The target is a Hedgehog/Intein (Hint) domain-containing protein from Alphaproteobacteria.

Target sequence: MSCDLNNLSVLAYANGFTLWHYTTEDVDTDVDDADYFLDARDLLKVGDMILANTETAEASPKGGIFRVLAVSDTSVDVSNMTAVGATNT

Starting nanobody, numbered sequentially along the chain: EVQLVESGGGQVETGGSLRLSCQASGSTSSIYATAWFRQRPGKEREFVATIFAADGRTTYGSSVKGRFTISRDNAKSTVYLQMNSLKPEDTAVYYCYAVLYGGVSWGQGTQVTVSS

A model of the two together, with the target as the first chain:
Amino acid sequence: MSCDLNNLSVLAYANGFTLWHYTTEDVDTDVDDADYFLDARDLLKVGDMILANTETAEASPKGGIFRVLAVSDTSVDVSNMTAVGATNT
Amino acid sequence: EVQLVESGGGQVETGGSLRLSCQASGSTSSIYATAWFRQRPGKEREFVATIFAADGRTTYGSSVKGRFTISRDNAKSTVYLQMNSLKPEDTAVYYCYAVLYGGVSWGQGTQVTVSS
Repeated sequence: MSCDLNNLSVLAYANGFTLWHYTTEDVDTDVDDADYFLDARDLLKVGDMILANTETAEASPKGGIFRVLAVSDTSVDVSNMTAVGATNT
Repeated sequence: EVQLVESGGGQVETGGSLRLSCQASGSTSSIYATAWFRQRPGKEREFVATIFAADGRTTYGSSVKGRFTISRDNAKSTVYLQMNSLKPEDTAVYYCYAVLYGGVSWGQGTQVTVSS
């Protein structure tokens, strides 16, 4: 699985920090694979955050935040997704 | 909305040089970064070079580093790719790409052919 650059865009930039949005039908655990964002390795920066909507075609789509931990020529290491809005009581 | 138009492609001999241009129009202040990608015959599209709008920082793919230079002319809303020491493996369609606040844009592509 690899990222779709058409679904990765910037929400905000401040203080050397970039907040991205990413939307995908892919599962969050595929999105956090080190080769998933490889095509964006020259756009993403250590410390950036990606606000994401994953599994967008599922009955229970997910939302959350990934943090960019490391970038190299062969990988983009992002955190596991921190879920946002996972409970509703 | 941003529209991107590439130009400067063509045929050149091995060892030669070309300069590609990517002219942006529309809401060009929304451009966060502009990049060049290329697609070689029978291959997946690959990253070439990026320039960031805020500070002009540049990055390069390993196969072109030292031979290609990305630059910009903000007055003309144009990003350039200077390609030196061209090789047959540089033959590809070169695409301009911009990541924007709130979106992305791709150009239509320009063919570069490096003959031996």

However plausible they look, the structures and binding effects described here are computed predictions, not measurements.

With the starting nanobody as the template, what does V99→Q + V104→M in CDR3 do?

Result: The predicted effect is negative. V99 only grazes the target, whereas Q99 packs against target S9, V10 and W20 and hydrogen-bonds to the backbone of L8 and V10. M104, like valine, rests on target N6. Binder G103 gains a hydrogen bond to target S9, but binder L100 loses its backbone bond to target V10, which may outweigh the gains.

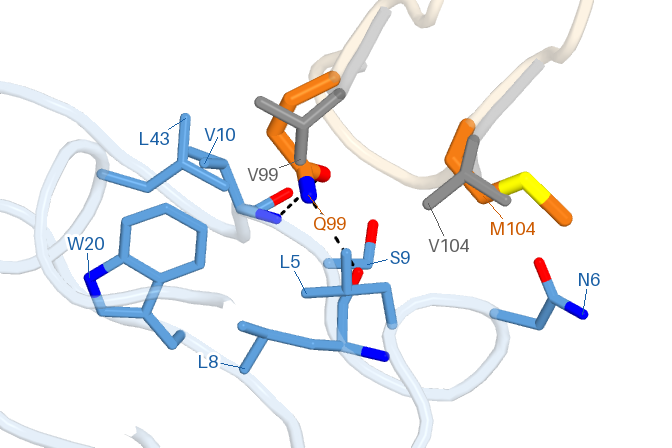
V99→Q + V104→M near target N6, S9 and V10, with old side chains gray, new ones orange and target residues blue. The close-ups each come from a single predicted structure, whose polar contacts are dashed; some don't hold up in repeat predictions, and the text doesn't count them.

How does Y101→S + G103→N, also in CDR3, fare?

Result: This candidate is predicted to bind much more weakly. Binder Y101 covers target V10, A12 and Y13, a surface serine is probably too small to span. G103 only brushes target S9, though its flexibility may matter. The candidate has no reliable pose to test either idea.

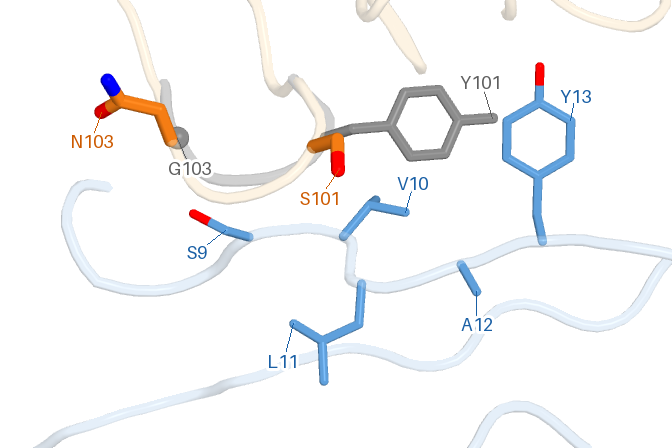
Y101→S + G103→N beside target S9 through Y13.

What follows from A33→S in CDR1 + Y97→F in CDR3?

Result: Weaker binding is predicted. In the template, Y97 lies against target L5 and L43, and A33 just reaches that same L43. Adding a hydroxyl near leucine or removing one from tyrosine could be costly, but the new contacts are uncertain.

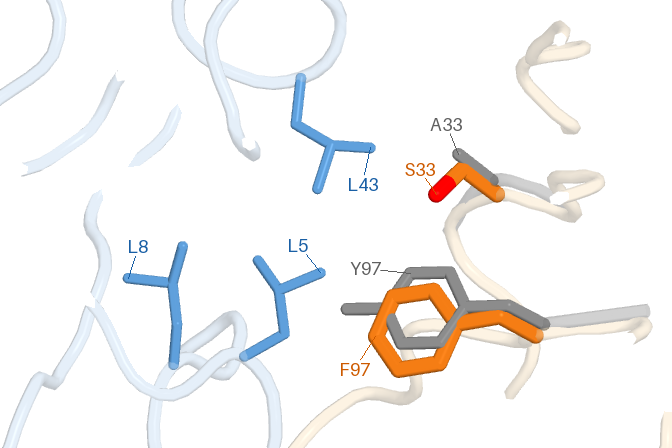
A33→S + Y97→F near target L5, L8 and L43.

What happens with Y97→S + Y101→D in CDR3?

Result: The predicted effect is strongly negative. Small polar groups replace the rings covering target L5 and L43 and target V10, A12 and Y13. Lost hydrophobic packing is a likely cause, although no dependable pose emerges.

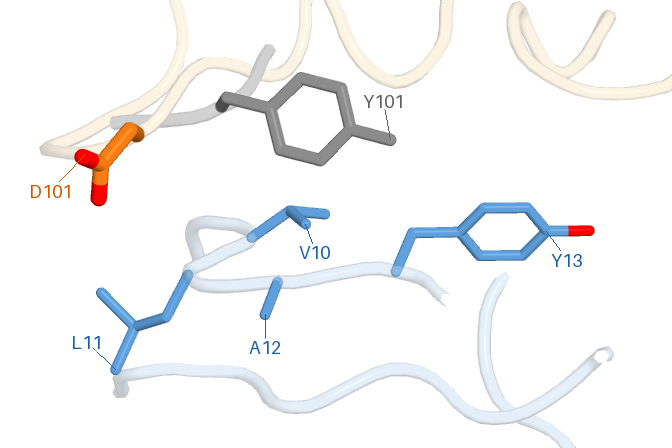
Y101→D beside target V10, A12 and Y13.

How does Y97→V + L100→H in CDR3 compare with the template?

Result: It is predicted to bind far more weakly. Valine may not reach target L5 and L43 as tyrosine does. Binder L100 holds target V10 through its backbone, and the candidate cannot be placed well enough to tell whether histidine keeps that bond.

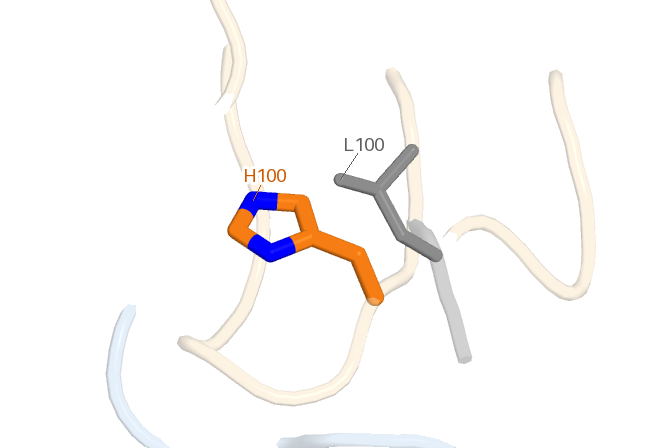
L100→H, with no target residue near enough to show.

What is the effect of Y32→F in CDR1 + A54→V in CDR2?

Result: The predicted effect is positive, and this candidate becomes the template. F32 keeps tyrosine's packing against target V10, Y13, T18 and W20, giving up an apparently dispensable hydrogen bond to T18. V54 settles against target Y13, which alanine hardly reached. Both plausibly suit this largely nonpolar patch, but their contributions cannot be separated.

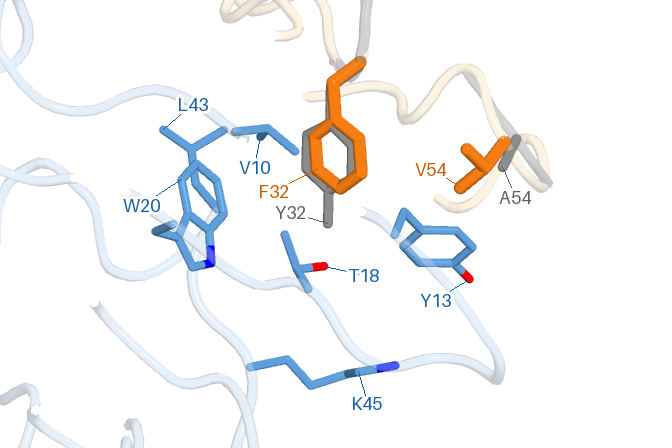
Y32→F + A54→V among target V10, Y13, T18 and W20.

Within CDR2, what does T50→A + T59→H do?

Result: The nanobody is predicted to bind more tightly, so both changes join the template. T50 lightly touches target D42 and L43, while A50 makes no lasting contact. H59 retains threonine's packing against target D42 and adds a hydrogen bond to it. That bond may explain the gain, though A50 could contribute too.

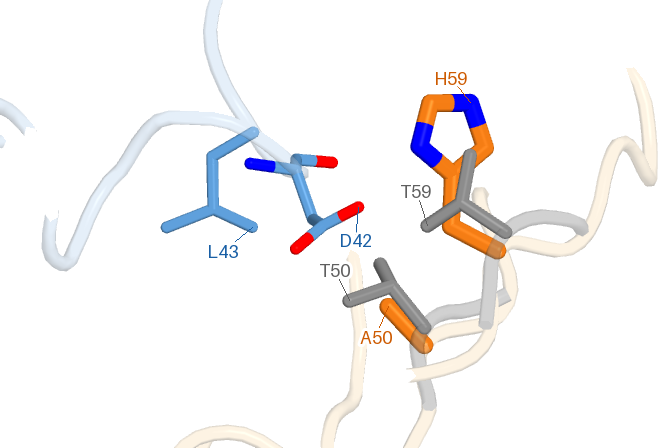
T50→A + T59→H near target D42 and L43.

What comes of V99→D + G102→E in CDR3?

Result: Much weaker binding is predicted. In the template, V99 now sits against target S9, and binder G102 pairs backbone to backbone with target V10. Two carboxylates may be costly to bury along this uncharged strand, but their placement is unresolved.

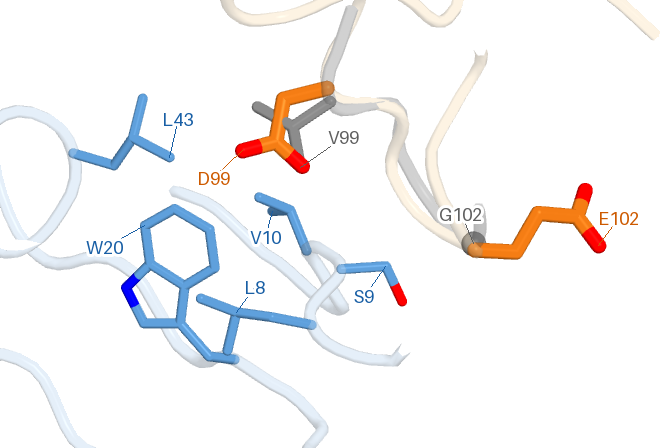
V99→D + G102→E overlaid on the template's pose, near target S9, V10 and W20.

How about F32→E in CDR1 + G103→L in CDR3?

Result: The predicted effect is strongly negative, with no trustworthy pose. Glutamate puts a charge where a ring met target V10, Y13, T18 and W20, probably a poor match. Leucine may also crowd the loop near target S9.

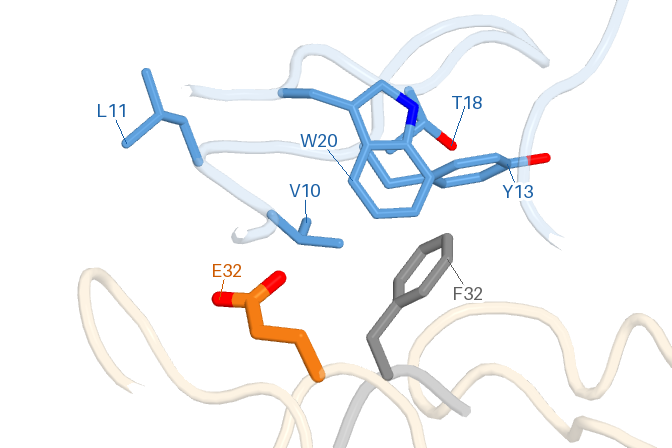
F32→E facing target V10, Y13, T18 and W20.

Where does F32→W in CDR1 + D55→E in CDR2 lead?

Result: This pair is predicted to bind far more weakly. W32 meets the same target residues as phenylalanine, while E55 loses aspartate's faint contact with target Y13. The contacts do not explain so large a drop.

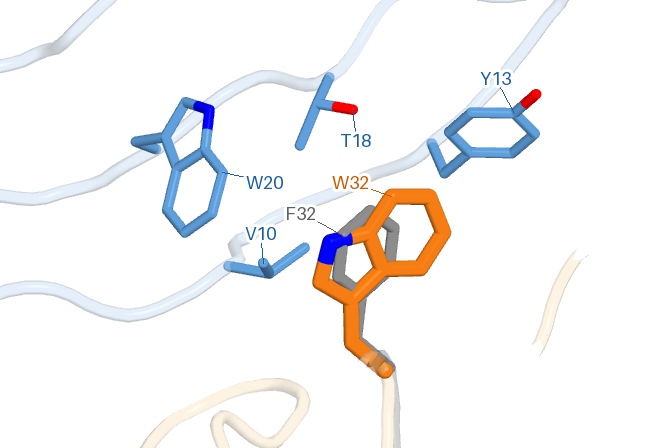
F32→W against target V10, Y13, T18 and W20.

What does F32→L in CDR1 + G102→S in CDR3 bring?

Result: A large negative effect is predicted. Leucine may fill the patch around target Y13 and W20 less well than a flat ring, and serine may disturb glycine's backbone pairing with target V10. Without a credible pose, both ideas remain tentative.

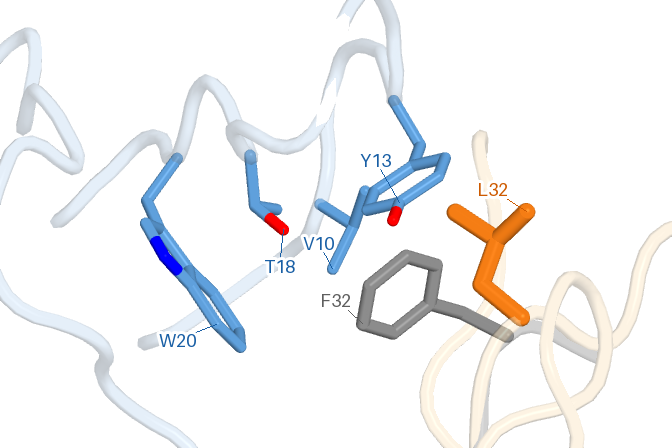
F32→L near target V10, Y13, T18 and W20.

How does the template respond to V54→M in CDR2 + G102→Y in CDR3?

Result: Binding is predicted to be much weaker. M54 still contacts target Y13, and Y102 keeps the backbone bond to target V10 while reaching L11. Binder Y101 gains packing against target Y13, but binder V99 loses its packing against target S9. The loop may shift unfavorably, though the contacts give no clear cause.

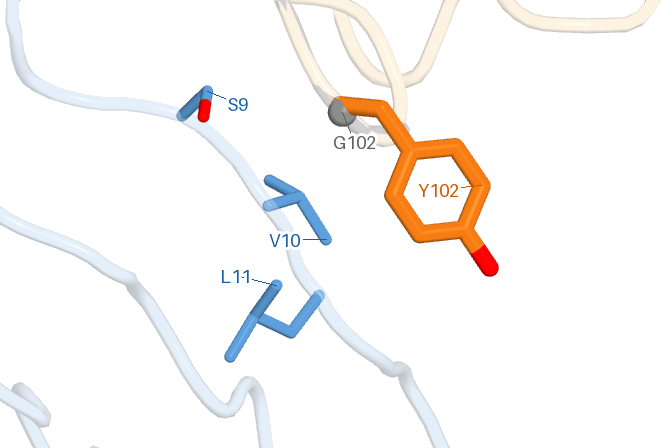
G102→Y alongside target S9, V10 and L11.

What is expected of V54→A in CDR2 + G103→S in CDR3?

Result: The predicted effect is strongly negative. Alanine here still lies against target Y13, and serine, like glycine, only skims target S9. These similar contacts leave the loss unexplained, although valine's bulk or glycine's backbone freedom could matter.

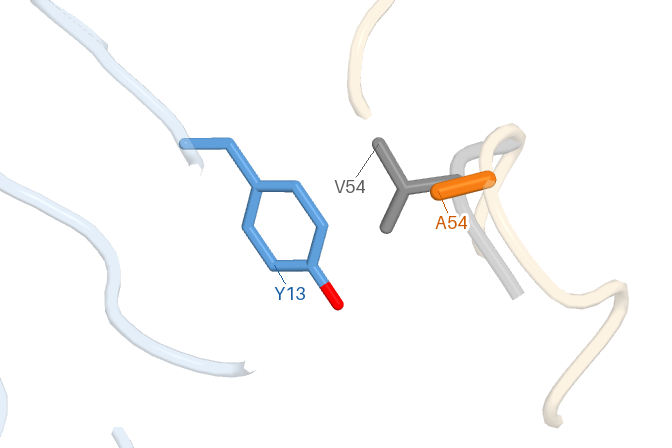
V54→A next to target Y13.

How does R57→S in CDR2 + V104→P in CDR3 turn out?

Result: It is predicted to bind much more weakly and cannot be placed reliably. Serine removes a positive charge near target K45, which in principle eases repulsion. Proline, however, replaces the valine resting on target N6 and restricts the backbone, possibly distorting CDR3.

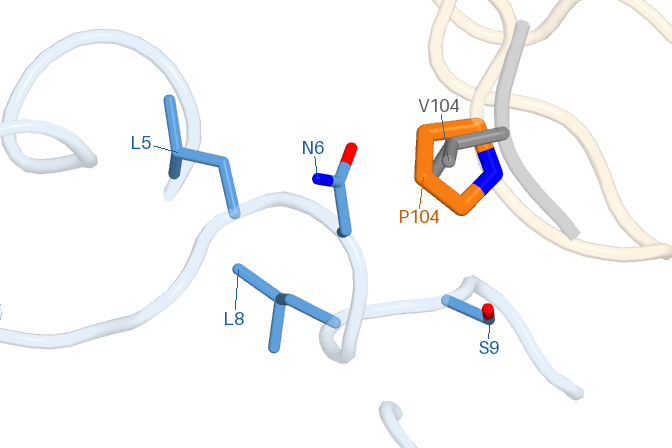
V104→P near target L5, N6, L8 and S9.

What does D55→V + H59→L in CDR2 do?

Result: Far weaker binding is predicted. V55 gives up a slight contact with target Y13, and L59 touches target D42 without histidine's hydrogen bond. Binder R57 no longer sits near target K45, yet any relief is insufficient. This fits a preference for a polar partner at target D42 without isolating it.

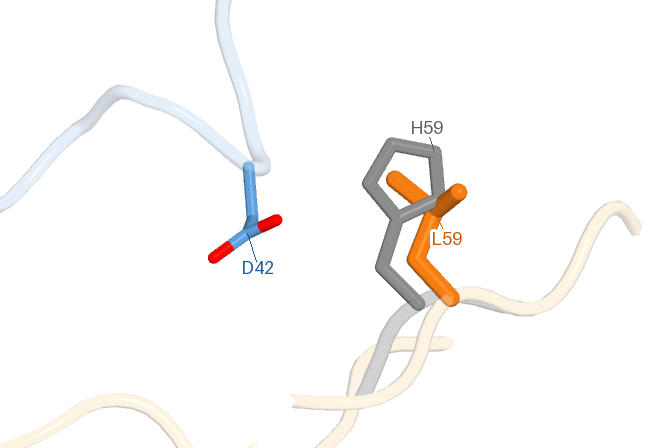
H59→L beside target D42.

What happens with L100→A + V104→N in CDR3?

Result: The predicted effect is large and negative. N104 trades packing against target N6 for hydrogen bonds to the backbone of target L5 and L8, and binder D55 and Y97 also gain hydrogen bonds. However, binder positions 100 and 102 both lose their backbone bonds to target V10, and binder Y97 leaves target L43. The new bonds apparently cannot replace those contacts.

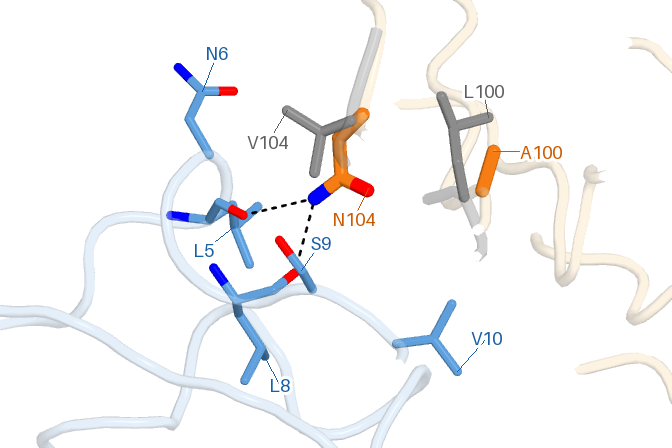
L100→A + V104→N along target L5, N6, L8, S9 and V10.

How does L100→I + Y101→L in CDR3 fare?

Result: This candidate is predicted to bind far more weakly. I100 loses the backbone bond to target V10, and L101 meets target L11 instead of V10 and A12. Binder V99 moves from target S9 to V10, suggesting that even these hydrophobic replacements displace the loop.

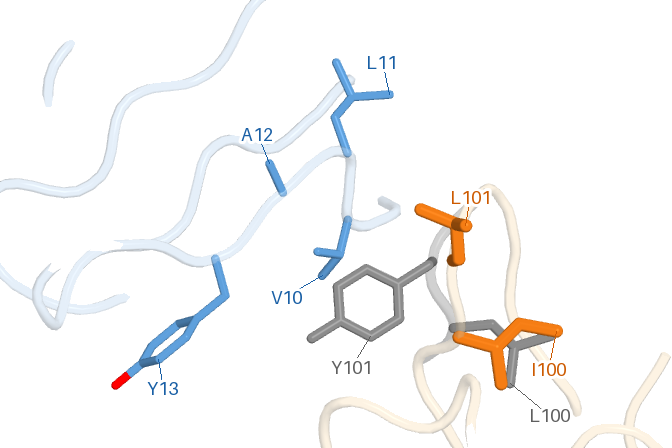
L100→I + Y101→L beside target V10 through Y13.

The best design overall carries Y32→F + T50→A + A54→V + T59→H. It is predicted to bind much more tightly than the starting nanobody, with moderate confidence in the modelled interface.

Final sequence: EVQLVESGGGQVETGGSLRLSCQASGSTSSIFATAWFRQRPGKEREFVAAIFAVDGRTHYGSSVKGRFTISRDNAKSTVYLQMNSLKPEDTAVYYCYAVLYGGVSWGQGTQVTVSS

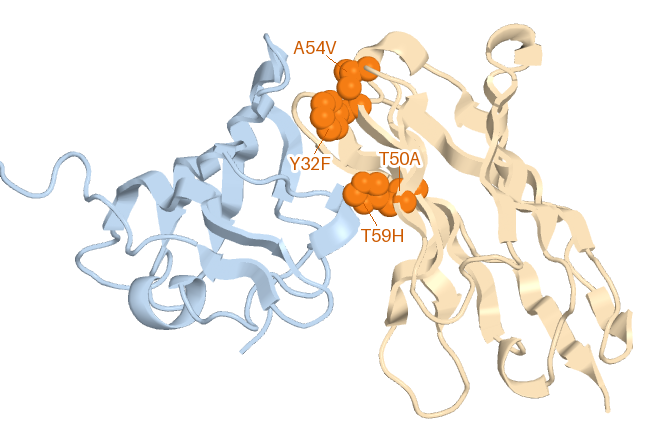
The final complex, with the target pale blue, the binder pale orange and the changed side chains as orange spheres.

The predictions favor nonpolar cover for target V10, A12, Y13 and W20, supplied by binder F32, V54 and Y101. They also favor a CDR3 whose L100 and G102 backbones bond to target V10, with V99 and G103 alongside. Binder aromatics F37 and W106 cover target L5, binder F52 and Y97 cover target L43, and binder V104 and W106 meet target N6. Target D42, contacted by binder F47, appears to prefer a hydrogen-bonding partner such as histidine at binder position 59, here accompanied by a small A50.

Because the changes come in pairs, single-position preferences remain inferences. The predictions argue against shrinking binder Y97 or Y101, replacing F32 with glutamate, leucine or tryptophan, giving G102 or G103 a side chain, and placing acidic groups along the target's V10 strand. They also disfavor extra hydrogen bonds gained at the expense of backbone pairing with that strand.